# A nanobody against the heme-degrading monooxygenase HmoA

The site on Actinomycetes HmoA posed a mixed chemical problem: a largely helical surface where prolines, glycines and hydrophobic side chains lay beside charged ones. A binder had to cover the nonpolar parts without stranding a charge. All structures and outcomes here were computed, and no affinity was measured.

Target sequence: MALEIALIDVVAGQEEAFEAAYREARRQLTAAGALSIRMTRGIETPTRFVLLVEWDSVETHEAFRAGEGFPIWRGLIGPHFANAPHVEHFNDVEG

Starting nanobody: EVKLVESGGGLVQPGGSLRLSCAASGSTSSIKLTGWYRQTPGKQRDLVADINNNGNIFYGDSVKGRFTISRDNTKNTVYLQMNSLKPEDTAVYYCYGVTNATKLYWGQGTQVTVSS

Co-folded model of the target and the binder:
Amino acid sequence: MALEIALIDVVAGQEEAFEAAYREARRQLTAAGALSIRMTRGIETPTRFVLLVEWDSVETHEAFRAGEGFPIWRGLIGPHFANAPHVEHFNDVEG
Amino acid sequence: EVKLVESGGGLVQPGGSLRLSCAASGSTSSIKLTGWYRQTPGKQRDLVADINNNGNIFYGDSVKGRFTISRDNTKNTVYLQMNSLKPEDTAVYYCYGVTNATKLYWGQGTQVTVSS
Repeated sequence: MALEIALIDVVAGQEEAFEAAYREARRQLTAAGALSIRMTRGIETPTRFVLLVEWDSVETHEAFRAGEGFPIWRGLIGPHFANAPHVEHFNDVEG
Repeated sequence: EVKLVESGGGLVQPGGSLRLSCAASGSTSSIKLTGWYRQTPGKQRDLVADINNNGNIFYGDSVKGRFTISRDNTKNTVYLQMNSLKPEDTAVYYCYGVTNATKLYWGQGTQVTVSS
């Protein structure tokens, strides 16, 4: 299991449009095998979002990027990005 | 309906450059994302680059710093400038487009071969 974290900065004024686009786009992640999906909006910085996606492996996430769902995901949410998202993967720490 | 036609492929030596074009016709105002995948036989597709209608760009890790994607709206054409080409860049390059109706279109592909 791998947790994807994506830090996303959204163009000021486009936050609600981004949220609506995400609601449409998230099915592309589910169809690609995402085990869980959370989208969160910054309290201190409301233009900043954190997407949390659980994948069974980093390879499953990479397969999503190679499939037809990724261009659709990019086309829906990408217009709202102020910059390139920062993406990393994490393992659980036991306990 | 959207039609995408690639051009600019060919044979080039390592270290060389090529510029690919993806010309769009039909309902071109409906396109919100245009980009490139590449395919080597028997391998998973490799995402190269894409550009949204507002200029937001994504590059695959293997091409970042060597390839540049750009758009000319007056010609409805997206370009991929490929510099510092390596043998591993050899592939069929496919243009793709995503419309406002969330429909994905593919071009027919153009062969790029990097070989001495």

Numbering runs sequentially along each chain, without an antibody scheme. In the starting model, the nanobody's CDR3 lay over target P71 and I72, CDR1 over G75, and CDR2 along R74 to P79, with framework residues reaching R65 to P71. Each round made substitutions in the current lead, initially this design, and was judged against it.

Round 1. N56L, in CDR2, was predicted to be deleterious and was dropped. The asparagine had only grazed target R74, G78 and F81, whereas leucine packed against F81 and N83. A nonpolar side chain seemed a reasonable partner for that phenylalanine, but binder F58 lost its contact with target F70, which may have offset the gain.

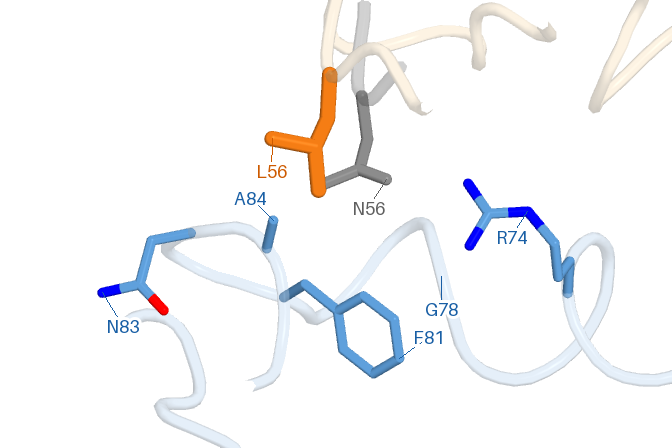
N56L near target R74, G78, F81 and N83, with the old side chain gray, the new one orange and target residues blue. These views use one predicted model apiece and draw its polar contacts as dashes; a bond that most other predictions lack is treated as absent in the text.

Round 2. Y96F and V98I, both in CDR3, had a negative predicted effect and were not kept. Position 96 stayed on target P71 without its hydroxyl, and isoleucine extended the reach of position 98 from P71 to I72. Binder L33 meanwhile left P71. These modest contact changes did not clearly explain the result.

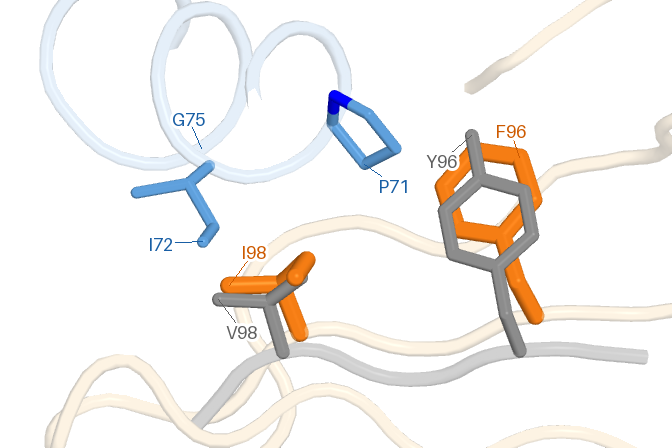
Y96F and V98I beside target P71, I72 and G75.

Round 3. V98I with L104N was predicted to be strongly deleterious, leaving the lead unchanged. Binder V98 and L104 had both rested on target P71, with L104 also against E68. The variant could not be docked reliably. A polar amide might cover proline poorly, but the added bulk at 98 could also have contributed.

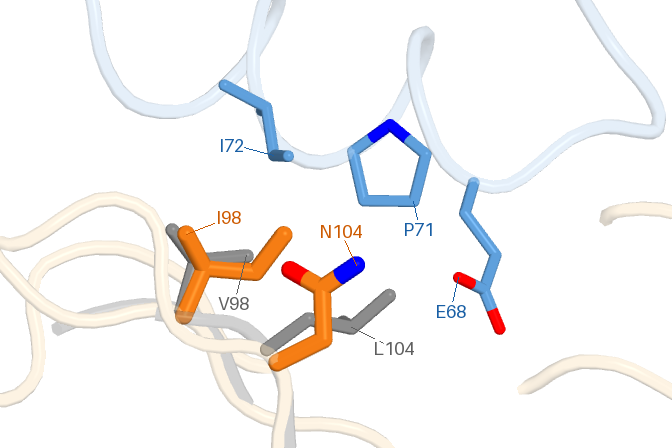
V98I and L104N near target E68, P71 and I72, with the variant superposed on the earlier design's pose.

Round 4. For D50S and F58Y, in CDR2, the predicted effect was negative, and both were discarded. Serine gave up the aspartate's salt bridge to target R74 and merely brushed G75 and P79. Tyrosine hydrogen-bonded to R74 and packed on it, G78, P79 and F81, leaving the phenylalanine's other partner, F70. The nanobody shifted: its K32 paired with target E24, but its L33 left P71 and R74. The new contacts apparently did not repay those lost.

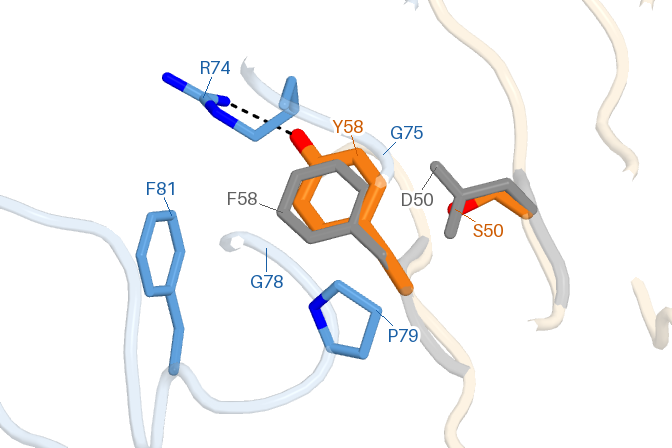
D50S and F58Y among target R74, G75, G78, P79 and F81, with the old binder superposed on the new pose.

Round 5. N52F together with N56L was predicted to be beneficial, and this CDR2 pair entered the current lead. Phenylalanine kept the asparagine's contacts with target G78 and P79 and added R74, while L56 again met F81 and N83. Some contacts went, including binder L33 with target P71 and binder F58 with target F70. Since N56L alone had been unfavorable, F52 probably made the difference, by itself or in concert with leucine. An aromatic face can lie close against a helix where glycine leaves it open.

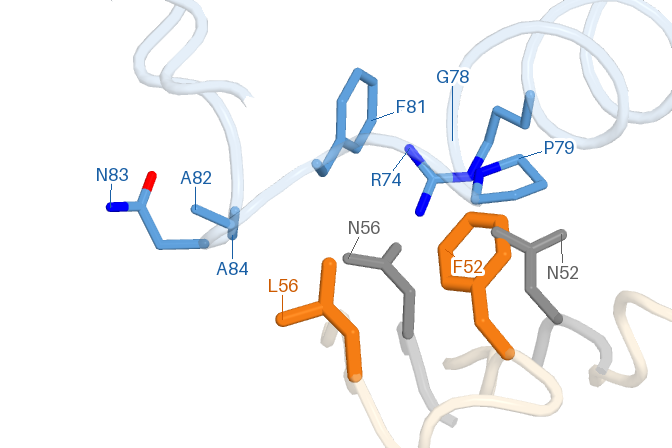
N52F and N56L against target R74, G78, P79, F81 and N83.

Round 6. L104R, in CDR3, had a strongly negative predicted effect and was rejected. Leucine had packed against target E68 and P71. Arginine could in principle have paired with the glutamate, but no dependable placement of the nanobody emerged. This suggested that nonpolar cover mattered more here than a complementary charge.

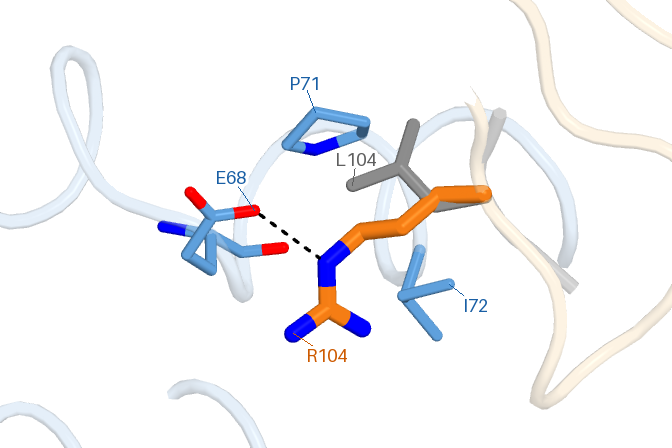
L104R beside target E68, P71 and I72.

Round 7. I57V and L104H were predicted to be strongly deleterious, so the lead stood. Neither side chain at CDR2 position 57 touched the target consistently. Histidine abandoned the leucine's partners, target E68 and P71, for I72. The pose moved, separating binder K32 from target G75 and binder T102 from I72. This fitted a preference for leucine at 104, although I57V was not tested alone.

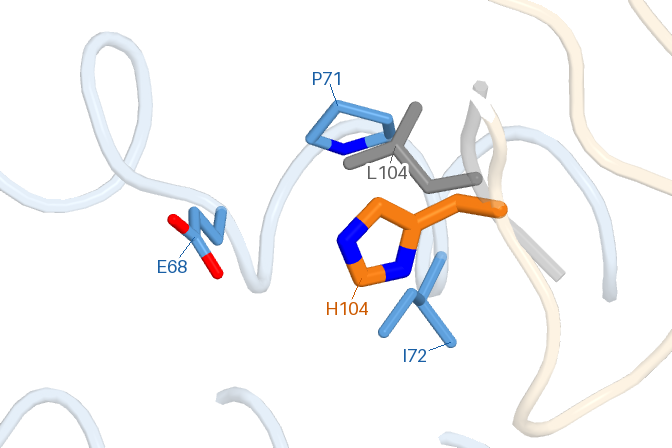
L104H near target E68, P71 and I72.

Round 8. The predicted effect of A101S and T102P, in CDR3, was positive, and both were carried forward. Position 101 had no persistent target contact before or after, and proline packed on target I72 and L76 just as threonine had. The contacts therefore offered no explanation. Proline may have stiffened the loop or better suited those hydrophobic partners, but its contribution could not be separated from serine's.

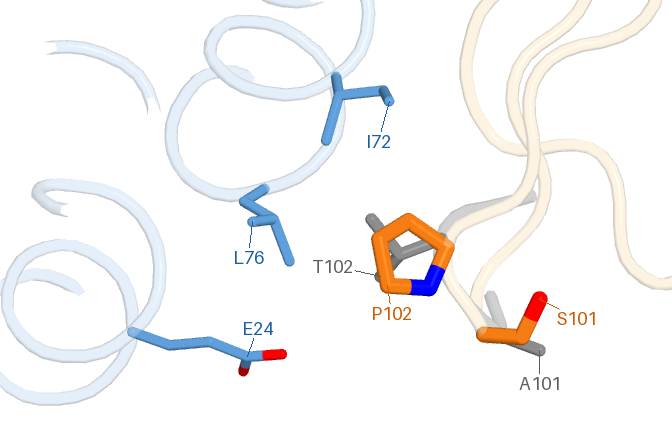
A101S and T102P near target E24, I72 and L76.

Round 9. F52M with V98G was predicted to be deleterious and was set aside. Methionine held target R74 and G78 but exchanged P79 for F81. Glycine had no side chain to replace valine against target P71 and G75, and binder K32 and L33 also withdrew from G75. Poorer cover of the helix was a plausible cause.

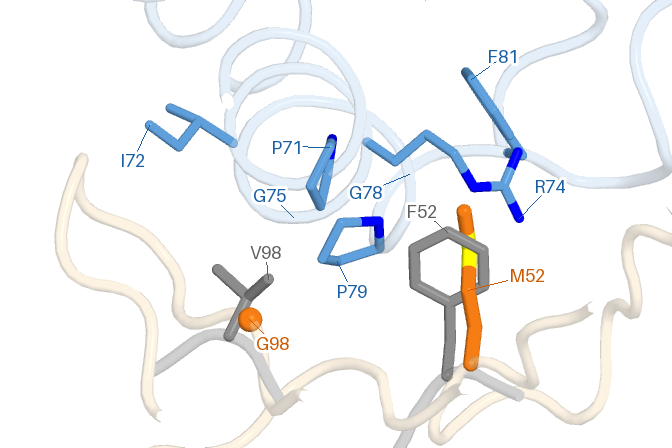
F52M and V98G along target P71, R74, G75, G78, P79 and F81.

Round 10. K32Y in CDR1, combined with F52H, had a strongly negative predicted effect and was not retained. Tyrosine preserved the lysine's hydrogen bond to the target G75 backbone and its packing on G75 and P79, adding L76. Histidine stayed on G78 and P79 and gained G75, but traded packing on R74 for a hydrogen bond to its backbone. Little in these contacts accounted for so large a penalty.

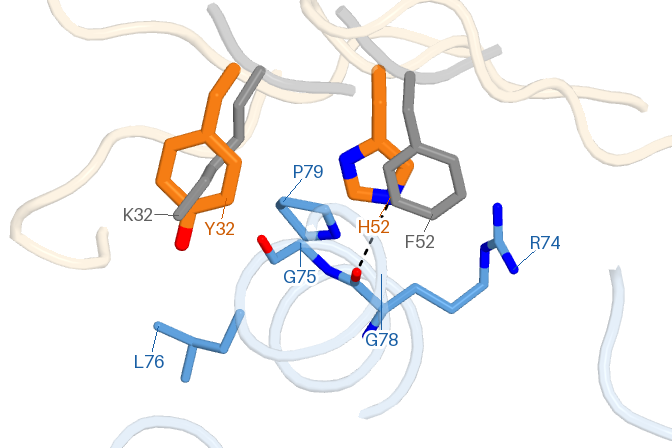
K32Y and F52H around target R74, G75, L76, G78 and P79.

Round 11. F52Y and L56E were predicted to be deleterious, and the lead was unchanged. Tyrosine kept the phenylalanine's packing and added a hydrogen bond to the target R74 backbone. Glutamate only skimmed G78 and F81, where leucine had packed on F81 and N83. A carboxylate is a poor match for a phenyl face, though the new hydroxyl at 52 may also have carried a cost.

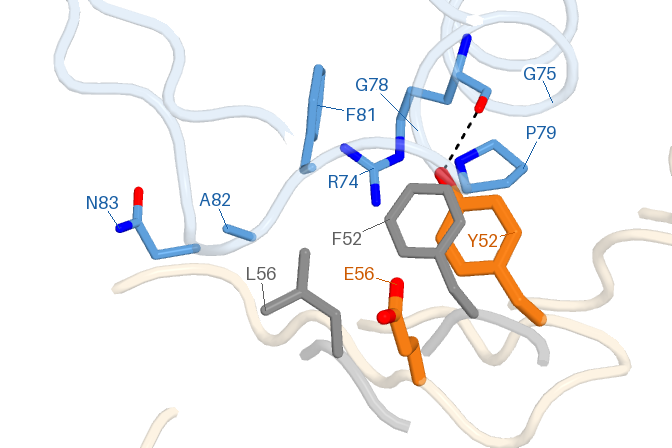
F52Y and L56E near target R74, G78, P79, F81 and N83.

Round 12. For L33F in CDR1 and F58D in CDR2, the predicted effect was strongly negative, and neither was adopted. The ring at 33 added target P71 to the leucine's R74 and G75, while aspartate replaced packing on R74 with a salt bridge. Despite these apparent gains, the ring may have crowded the helix, or the second acid may have been costly beside binder D50, already paired with that arginine.

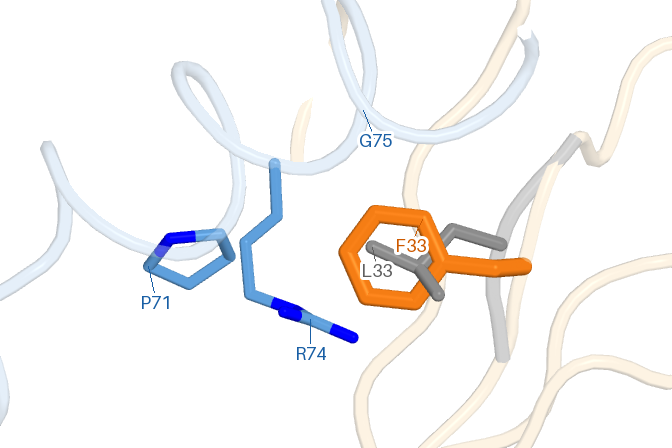
L33F against target P71, R74 and G75.

Round 13. F52Y with F58D was predicted to be deleterious and went no further. Tyrosine retained the packing at 52 and hydrogen-bonded to target R74, and aspartate again swapped packing on R74 for a salt bridge. Binder K32 lost its hold on target G75. Further polar bonds to the arginine did not appear to compensate for the lost packing.

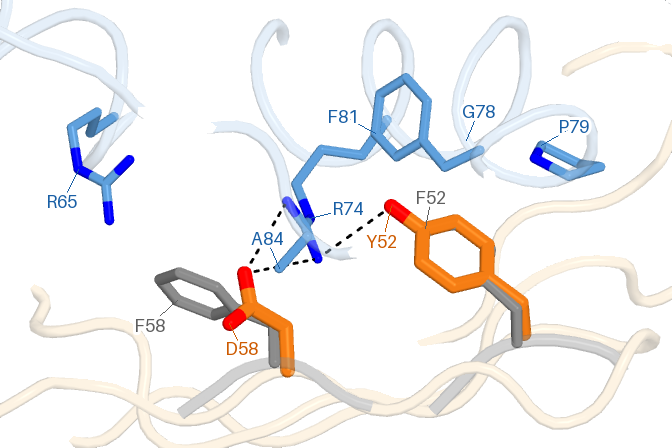
F52Y and F58D near target R65, R74, G78, P79 and F81.

Round 14. V98L had a strongly negative predicted effect, so valine stayed. Leucine remained on target G75 but moved from P71 to I72. Binder P102 lost target I72, binder L33 lost G75, and binder L56 lost N83. Because this substitution came alone, it suggested that hydrophobicity was insufficient at 98: the longer side chain seemed to disturb its neighbors' fit.

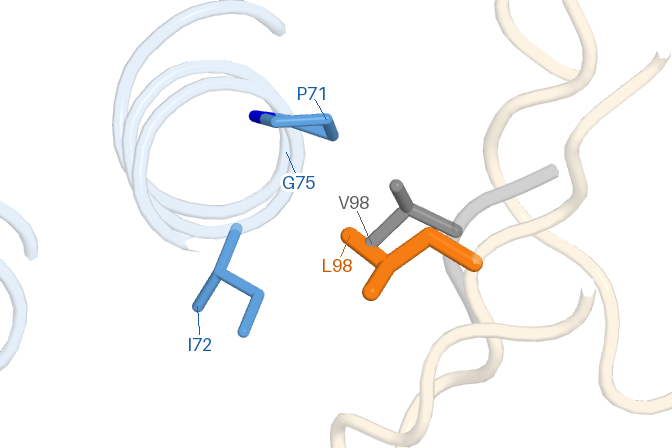
V98L beside target P71, I72 and G75.

Round 15. F52Y and V98Q were predicted to be strongly deleterious and were discarded. In the lead, binder F52 had covered target R74, G78 and P79, and V98 had covered P71 and G75. The variant's binding mode was too uncertain to read. A long polar glutamine would plausibly fit the valine's place badly, although it was not tested separately.

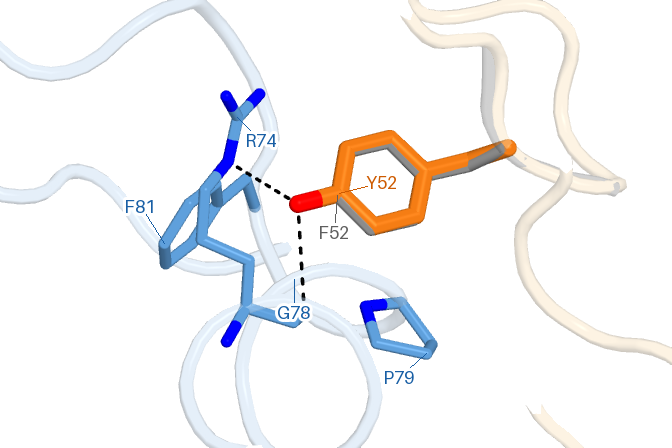
F52Y near target R74, G78, P79 and F81.

Round 16. With F52H and V98M, the predicted effect was strongly negative, and the lead remained. Histidine kept only target P79 of the phenylalanine's partners. Methionine, like leucine before it, left P71 for I72 while staying on G75. Binder K32 also lost target G75, and binder L56 lost F81. Either substitution could have loosened the fit along the helix.

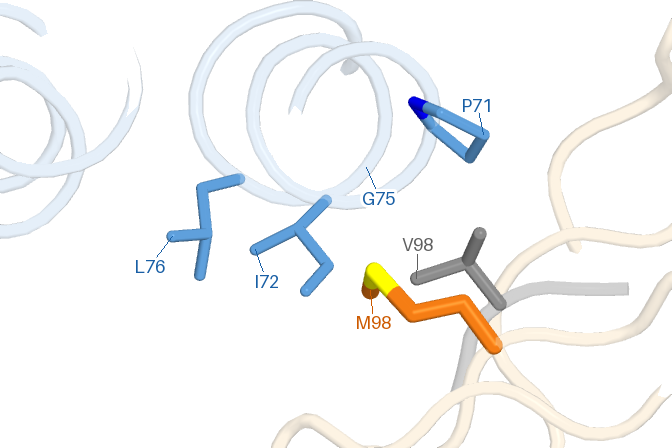
V98M near target P71, I72, G75 and L76.

Round 17. D50E, in CDR2, was predicted to be beneficial and joined the lead. Glutamate preserved the salt bridge to target R74 and also packed against it, probably helped by its extra methylene. Binder V98 gained target I72, while binder K32 left G75 and binder F58 left R74. Keeping the charge while extending its reach appeared to outweigh those losses.

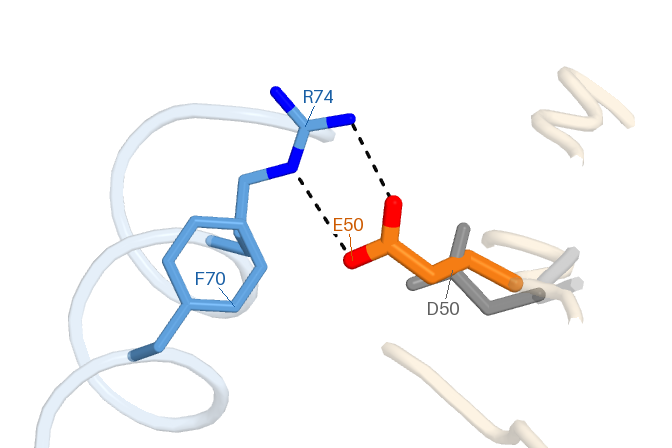
D50E beside target F70 and R74.

The best design overall came from round 17 and carried D50E, N52F, N56L, A101S and T102P. Its interface was confidently modelled, and it was predicted to be far better than the start.

Final nanobody: EVKLVESGGGLVQPGGSLRLSCAASGSTSSIKLTGWYRQTPGKQRDLVAEIFNNGLIFYGDSVKGRFTISRDNTKNTVYLQMNSLKPEDTAVYYCYGVTNSPKLYWGQGTQVTVSS

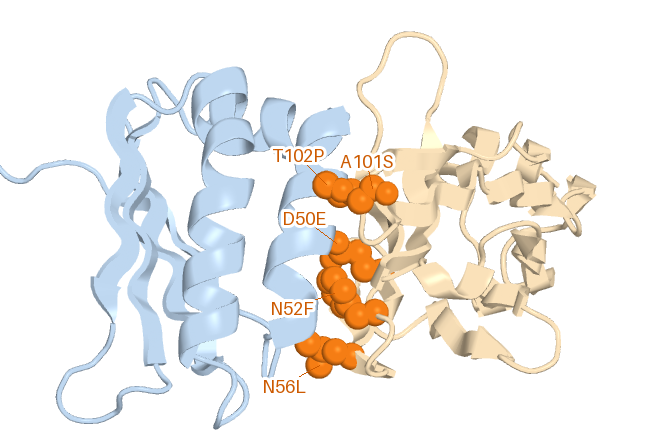
The final complex, with the target pale blue, the binder pale orange and side chains that differ from the start as orange spheres.

For this target, the predictions favored close nonpolar cover of the helix from P71 to P79, with one acid paired to R74. On the binder, that meant glutamate at 50, phenylalanine at 52 over target R74, G78 and P79, compact valine at 98, and leucine at 104 against target E68 and P71. Binder L33 and Y96 also covered P71, and P102, favored together with S101, met target I72 and L76. Binder L56, favored only in combination with F52, joined F58 on the target loop at F81 and N83. Framework Y37, R45 and W106 supplied hydrogen bonds to the target's R65 to E68 segment, though none was varied.

The predictions disfavored leucine at 98 and arginine at 104 most directly. With less certainty, since the substitutions came in pairs, they argued against other size changes at 98, polar residues at 104, replacing F52, removing the acid at 50, adding acids at 56 or 58, and aromatic rings at 32 or 33.